# Side-chain recognition between a minibinder and GemA

The target is the bacterial regulatory protein GemA.

Target sequence: MSGHGAQTKKQAILNIAAGLGLAKITPAEVEQIRRQLVVKLGASGKTSPDYIAEVLAGAGLRVVISTHADTHDKYEDEFRDLLHFATLEEAEICLMRLDELWRKFRSEGQREAAERVLEVARLGRRRAEMIARNPRVEAHKRDQKQEILEWFRIWLETPDAFFDWLDLRKQSPEYQRRFGGDLSPAAE

Starting minibinder sequence: MKVKLTKEEVKYAKELDKLAKEYAKFYGKNLDTFEERIEFLKEYLEEEEKERFSDSQEDYKEYLK

Here is the predicted structure of the unmutated complex.
Amino acid sequence: MSGHGAQTKKQAILNIAAGLGLAKITPAEVEQIRRQLVVKLGASGKTSPDYIAEVLAGAGLRVVISTHADTHDKYEDEFRDLLHFATLEEAEICLMRLDELWRKFRSEGQREAAERVLEVARLGRRRAEMIARNPRVEAHKRDQKQEILEWFRIWLETPDAFFDWLDLRKQSPEYQRRFGGDLSPAAE
Amino acid sequence: MKVKLTKEEVKYAKELDKLAKEYAKFYGKNLDTFEERIEFLKEYLEEEEKERFSDSQEDYKEYLK
């Protein structure tokens, strides 16, 4: 039976935050703290997100206040523009740029940045997959996105072999039959 | 004309929301509603794709609980 309930709640907030890792606390982590407070303290643990943010700020822990558009790490804006693959040509350029960044960061020993490049590529693969499976997208666009999806998968699995593989893939009869006839109005 | 989702479209909508949650996690964002997650995901789509997702948001919301 603690005689200092308000102090107990503050300390519980700080203990939970310490367990989450401290340099950056998002609104998702504030909500996680809020849920854990109720688990730990029962009804006495009910607490507004604003109070949690105030307690954390008083302890020098910065809460990154997320509105829908505002929280970025130092590479996010740079990476955002890399995922342009409306066409097969754009997808190849996209993967060339991801490969260059990934190798650059690896050679510089920037392991975290290199892993972020791989995470961007995984998201790109998932985006291509979702477009390829969207029943409201035209069949030829779905075919293109299915090909792009495979390009991301193969680069992620075997990046050293990917561009040699891609050159051979683009020369294959299947690829030329599906994509080499050019969908655009080049003939007329 | 009537907007009714097939079983395949409902499955797609659930997987789309899962993807939006993965993007939010990657960029450190807490986006609590389907609408917020889809608006954020649209930043990473081509302009033509944005229109198709916008046309579908209200339909998908009804099936995502």
């Amino acid at each position: 039976m603690s005689g200092h309930g308000a102090q107990t709640k503050k300390q519980a907030i700080l203990n939970i935050a310490a367990g989450l890792g401290l340099a950056k606390i998002t609104p998702a982590e504030v909500e996680q703290i809020r849920r854990q407070l109720v688990v730990k303290l029962g009804a006495s643990g009910k607490t507004s997100p604003d109070y949690i943010a105030e307690v954390l700020a008083g302890a020098g822990l910065r809460v990154v206040i997320s509105t829908h558009a505002d929280t970025h790490d130092k590479y996010e804006d740079e990476f955002r523009d890399l995922l342009h693959f409306a066409t097969l040509e754009e997808a190849e350029i996209c993967l060339m740029r991801l490969d260059e960044l990934w190798r650059k960061f690896r050679s510089e020993g920037q392991r975290e940045a290199a892993e972020r490049v791989l995470e961007v590529a995984r998201l790109g693969r998932r985006r291509a997959e979702m477009i390829a499976r969207n029943p409201r997208v035209e069949a030829h666009k779905r075919d293109q996105k299915q090909e792009i999806l495979e390009w991301f998968r193969i680069w992620l699995e075997t990046p050293d072999a990917f561009f040699d593989w891609l050159d051979l893939r683009k020369q294959s009869p299947e690829y030329q039959r599906r994509f080499g006839g050019d969908l655009s109005p080049a003939a007329e | 004309m009537k907007v009714k989702l097939t079983k395949e479209e409902v499955k797609y909508a659930k997987e789309l929301d899962k993807l939006a949650k993965e993007y939010a996690k990657f960029y450190g964002k807490n986006l609590d509603t389907f609408e917020e997650r889809i608006e954020f995901l649209k930043e990473y789509l081509e302009e033509e794709e944005k229109e198709r997702f916008s046309d579908s948001q209200e339909d998908y919301k009804e099936y995502l609980k």

Every structure and binding outcome described here is a computed prediction, not a measurement.

(1) The first mutant carries F40A, in helix 2 of the binder, where F40 only grazes target H68. Its predicted interface is worse than that of the parent, the best design so far, which here is the starting sequence. The mutant cannot be placed reliably on the target. So faint a contact hardly explains the loss, and the ring may instead support the binder's own fold.

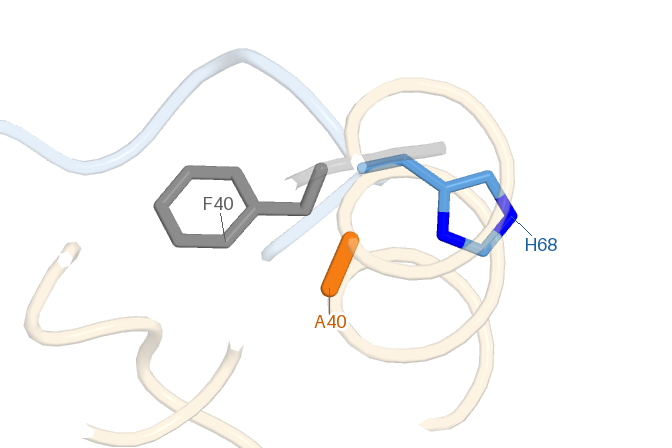
F40A is laid onto the parent's pose near target H68, with the old side chain in gray, the new one in orange and the target residue in blue. Throughout, dashed lines are the polar contacts of just the one model drawn; a bond that most other predictions lack is treated as absent in the text.

(2) L19K puts a lysine in helix 1, where the leucine rests against target R126 and M130. The edit is a predicted loss for binding, and no dependable pose emerges. Leucine suits the nonpolar surface of a methionine and an arginine stem, whereas lysine probably brings an unwelcome positive charge up to R126.

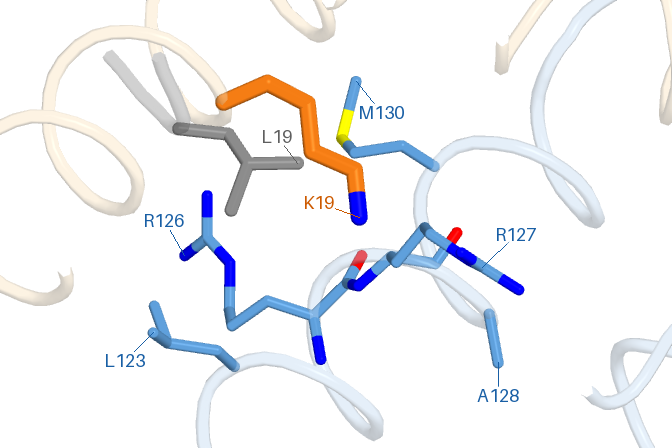
L19K is overlaid on the parent's pose, with target L123, R126, R127 and M130.

(3) E49W replaces a helix 3 glutamate that lies against target I131 and forms a salt bridge with K145. The change seems to hurt predicted binding, and the mutant's placement is uncertain. Tryptophan could in principle cover an isoleucine, but it gives up the charge pair and may be too bulky for the site.

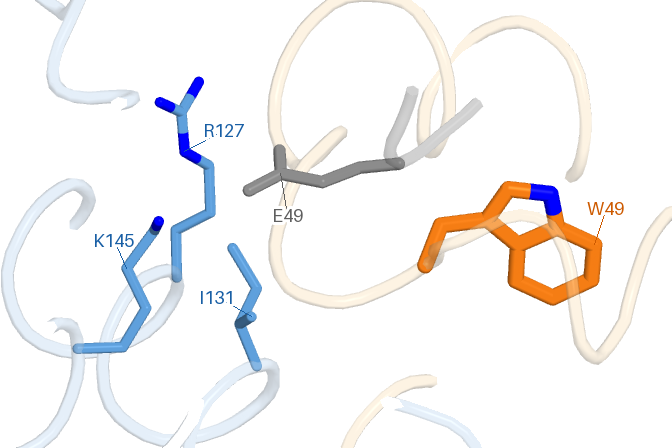
E49W is shown on the parent's pose beside target R127, I131 and K145.

(4) E22N exchanges a helix 1 glutamate, salt-bridged to target R126, for a shorter, neutral amide. The modelled interface is poorer than the parent's, with no trustworthy pose from which to read new contacts. Asparagine can hydrogen bond to arginine but cannot balance its charge, which suggests that the acid matters here.

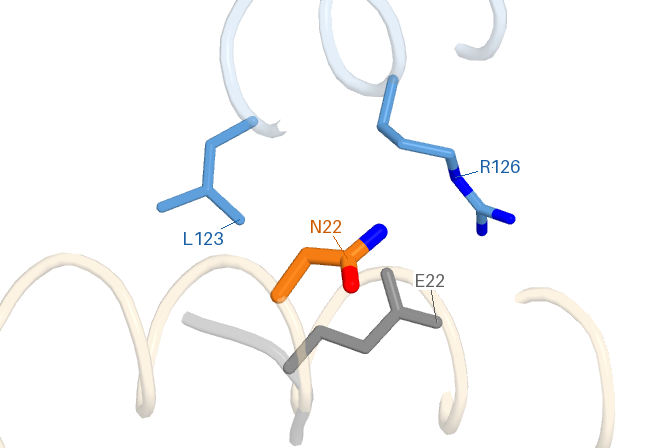
E22N is laid onto the parent's pose next to target L123 and R126.

(5) E36K reverses the charge of a helix 2 residue that has no lasting contact with the target. The edit is predicted to be about binding-neutral, and it is not kept. The mutant has no well-defined pose, but the result is consistent with a position that contributes little to recognition.

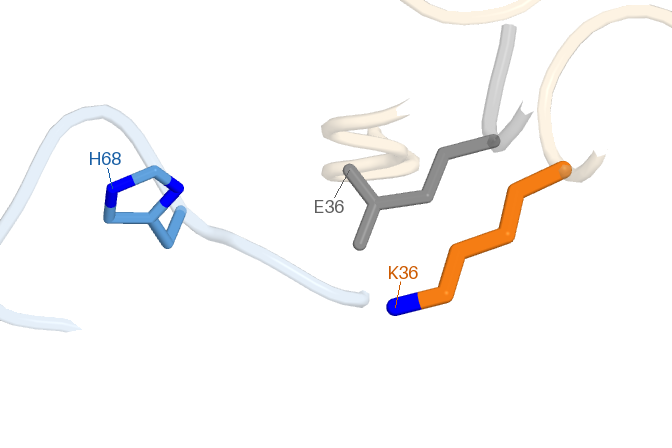
E36K is shown with target H68.

(6) F53V trades an aromatic ring in helix 3, in marginal contact with target N134, for a small branched side chain. In the prediction the change appears to hurt, and the binding geometry is unresolved. The old contact says little about why. Valine fills less space and favors helices less, so it may unsettle this part of the binder.

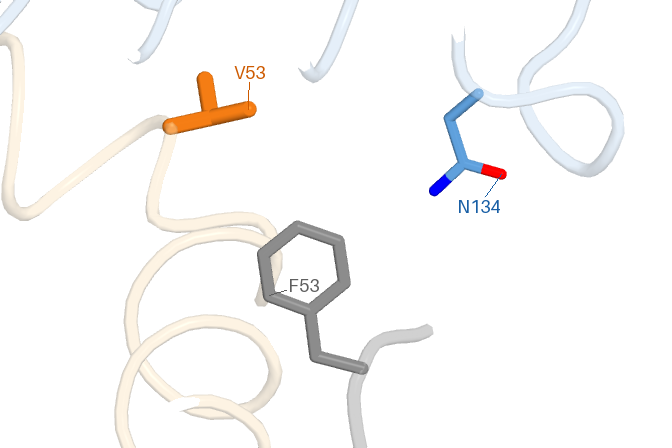
F53V is overlaid on the parent's pose near target N134.

(7) This mutant combines two loop edits, N30D and L45K. Binder N30 has no persistent partner on the target, while L45 leans on target R127. The computed interface is worse than the parent's, and neither new residue can be located with confidence. A lysine beside R127 is a plausible source of repulsion, but the effects of the two edits cannot be separated.

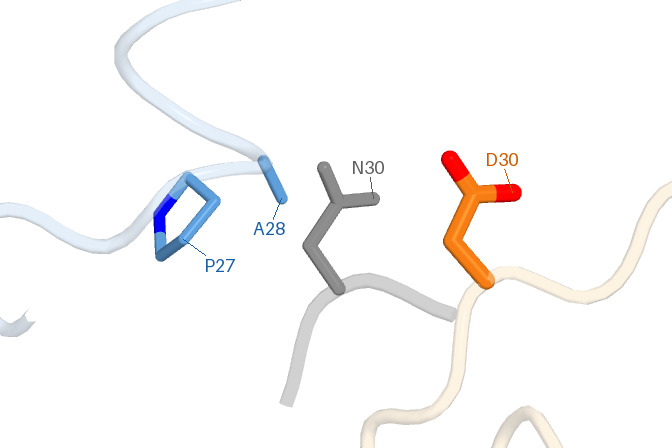
N30D is shown on the parent's pose with target P27 and A28.

(8) E15P places proline in helix 1, where the glutamate touches target M130 and pairs with the charge of R133. The edit is an expected loss for binding and yields no reliable pose. Two costs probably coincide: the salt bridge is forfeited, and proline, lacking a backbone amide hydrogen, interrupts the hydrogen bonding of the helix.

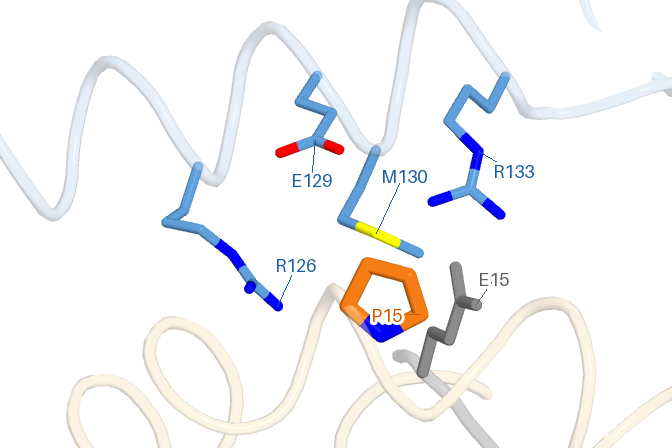
E15P is laid onto the parent's pose beside target R126, E129, M130 and R133.

(9) K29Y alters the loop after helix 1, where the lysine brushes target S66 and H68. The change probably hurts predicted binding, though the result leaves some doubt, and the parent is retained. The tyrosine's position is unsettled, and the lysine's slight contacts offer no clear explanation.

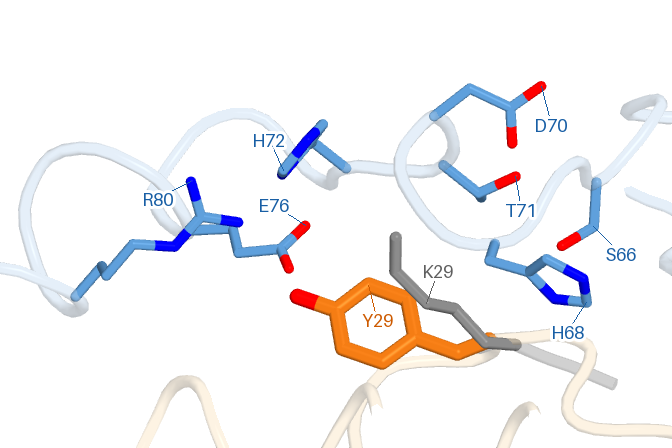
K29Y is overlaid on the parent's pose among target residues including S66, H68, E76 and R80.

(10) E46T edits the loop between helices 2 and 3. Binder E46 hydrogen bonds to the backbone of target F85, lies against A86 and forms a salt bridge with R127, although it also sits near the like charge of target E90. The predicted interface is worse than the parent's, and no convincing pose is found. Threonine would relieve any repulsion from E90, but losing the carboxylate's favorable interactions apparently costs more.

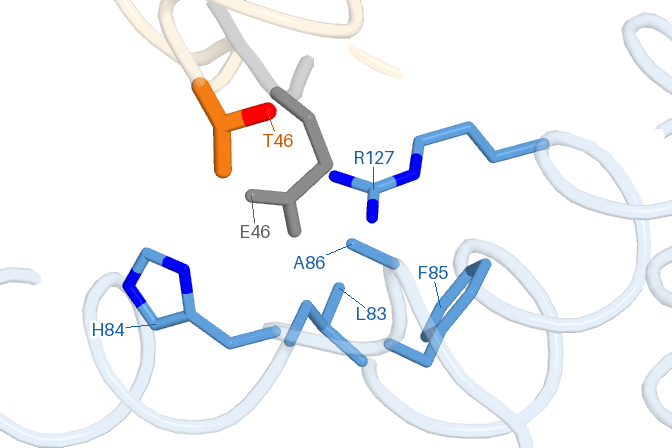
E46T is shown on the parent's pose with target H84, F85, A86 and R127.

(11) E48K reverses a charge in helix 3, where the glutamate only just reaches target K141. The edit is a computed loss for binding, and it leaves the arrangement of the complex uncertain. Charges act beyond direct contact, so the lysine may turn a loose attraction to K141 into repulsion.

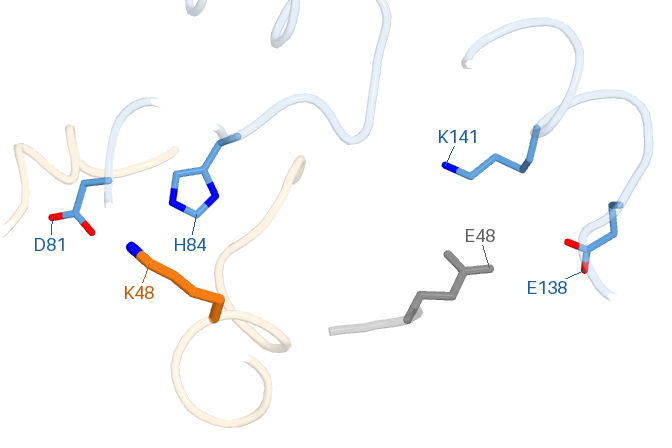
E48K is laid onto the parent's pose near target D81, H84, E138 and K141.

(12) E46D, still made on the starting design, removes one methylene from the loop acid that meets target F85, A86 and R127. The change seems to help predicted binding, and this mutant becomes the parent. D46 keeps the salt bridge to target R127 and the contact with A86, and remains near E90, but its hydrogen bond now goes to the backbone of A86 instead of F85. Read together with E46T, this suggests that the site needs a carboxylate and accommodates it better on a short side chain.

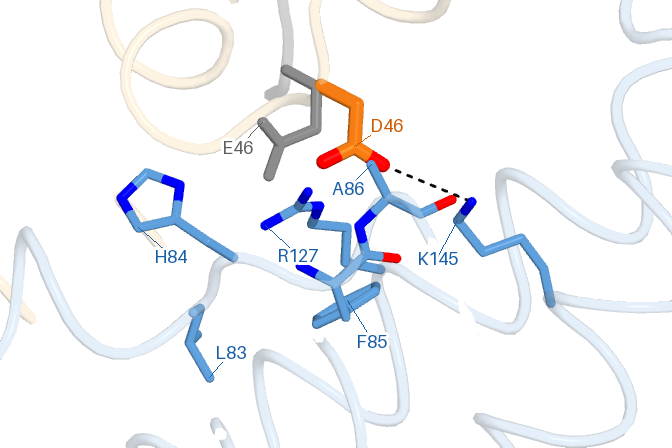
E46D is shown beside target H84, F85, A86 and R127.

(13) E22D shortens the helix 1 glutamate that pairs with target R126. The modelled interface is better than the parent's, and the edit is carried forward. D22 preserves the salt bridge and also nestles against the arginine. Since the similarly sized asparagine fared worse than glutamate, albeit in an earlier parent, the benefit probably comes from holding a negative charge on a compact, less flexible side chain.

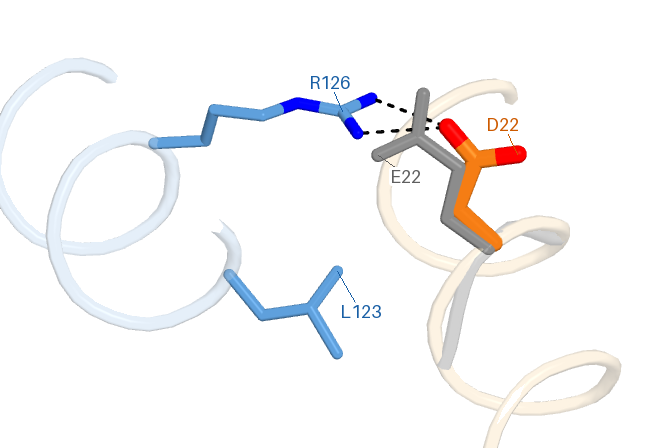
E22D is shown with target L123 and R126, the old binder laid onto the new pose.

(14) Y23E puts an acid in helix 1 in place of a tyrosine that rests on target L123. The edit is a large predicted loss for binding, and the mutant has no credible pose. Although the target has arginines nearby, the immediate partner is a leucine. Glutamate probably sacrifices the ring's nonpolar contact and would be costly to strip of water against that surface.

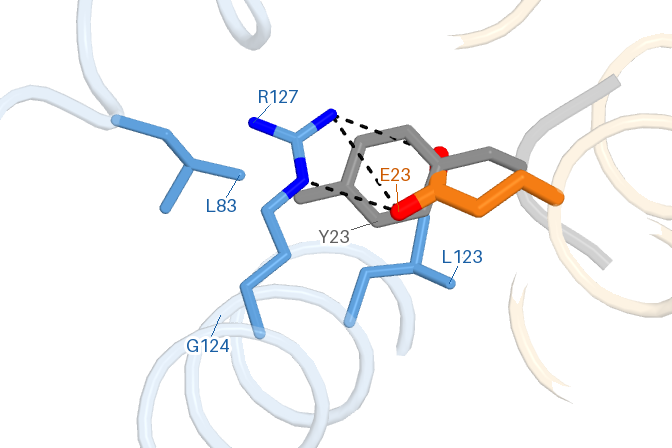
Y23E is shown with target L83, L123, G124 and R127.

(15) L64Q makes a residue near the end of helix 3 polar; the leucine has no sustained contact with the target. The change appears to help in the prediction, and it joins the parent. Q64 makes no lasting contact either, but the pose shifts. Binder Y23 now touches and hydrogen bonds to target R127, while binder D55 exchanges a backbone hydrogen bond to target R136 for a salt bridge. These contacts may account for the gain, though they do not reveal how a remote edit brings it about.

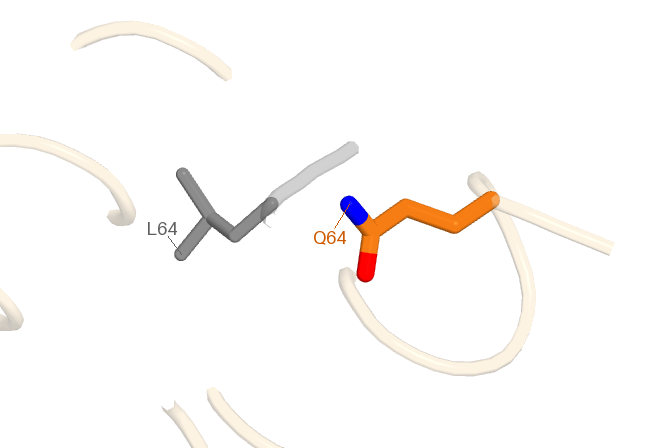
L64Q is shown with the old binder laid onto the new pose and no target residue near enough to draw.

(16) E39D and E43Q come together in helix 2. Binder E39 has no regular partner on the target, whereas E43 forms a salt bridge with target R80. The computed interface is better than the parent's, and both edits are kept. Neither D39 nor Q43 holds a stable contact with the target, so the improvement comes despite a lost salt bridge. The contacts do not explain it, and neither edit can be credited alone.

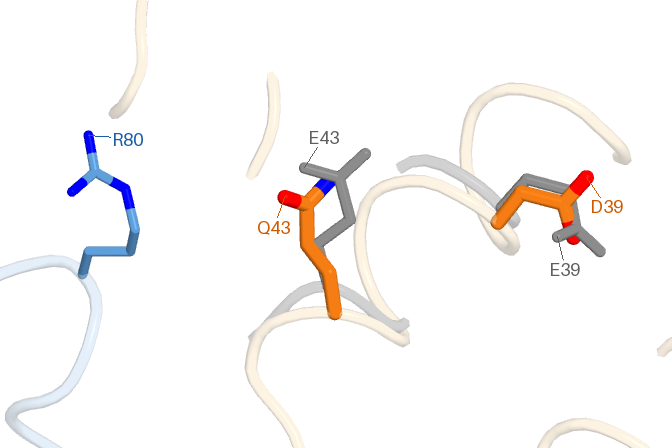
E43Q and E39D are shown with target R80.

(17) S56I replaces a small polar residue of helix 3, lightly touching target N134, with a branched hydrophobic one. The edit is a predicted loss for binding and is dropped. I56 merely skims target N134 and R136, while binder Y12 loses its hydrogen bond to N134 and binder D46 its salt bridge to target R127. The added bulk may nudge the binder out of register without supplying useful packing.

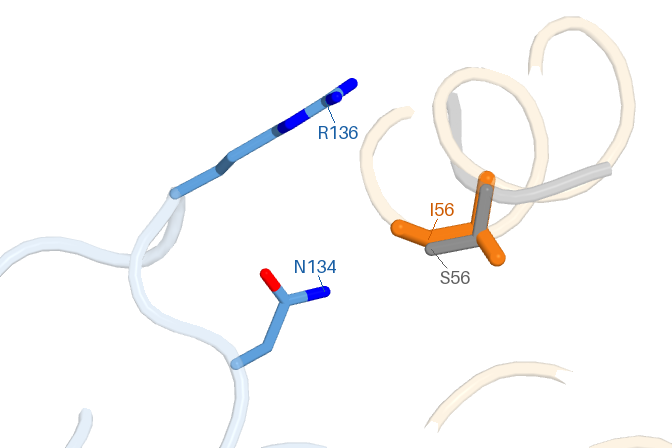
S56I is shown beside target N134 and R136, the old binder laid onto the new pose.

The best design overall is mutant 16, which carries E22D, E39D, E43Q, E46D and L64Q. Its interface is confidently modelled, and its predicted binding is far better than that of the starting design.

Final sequence: MKVKLTKEEVKYAKELDKLAKDYAKFYGKNLDTFEERIDFLKQYLDEEEKERFSDSQEDYKEYQK

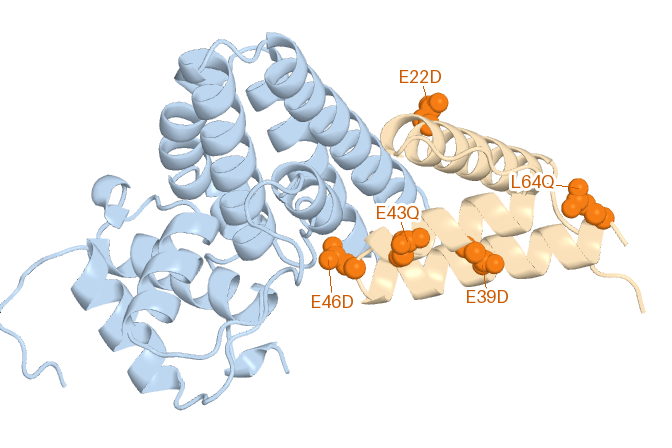
The whole final complex is shown with the target in pale blue, the binder in pale orange and the side chains that differ from the start as orange spheres.

The predictions favor a binder that covers the nonpolar side chains of GemA while pairing with the basic residues around them. In helix 1 of the final design, Y12 and L16 meet target M130, L19 lies along target R126 and R127, Y23 and F26 cover target L123, and F26 and Y27 reach target F79. In helix 3, F53 sits against target M130 and I131. Aromatic or sizeable aliphatic side chains appear to suit these places, although among them only positions 19, 23 and 53 were tested.

Acids supply the complementary charge. Binder E15 pairs with target R133, D22 with target R126, D46 and E49 with target R127, E48 with target K141, and D55 and D59 with target R136. At binder positions 22 and 46 the predictions prefer aspartate to glutamate, and glutamate to the neutral residue tried. D46 also hydrogen bonds to target H84 and the backbone of F85 and A86. Not every charge pair is needed, as the one between binder position 43 and target R80 appears dispensable.

The predictions disfavor charge at the binder's packing positions 19 and, above all, 23, as well as lysine facing the target's basic residues. They also weigh against proline at 15, tryptophan at 49, a bulky branched residue at 56, and shrinking the phenylalanines at 40 and 53, however slight their initial contact with the target.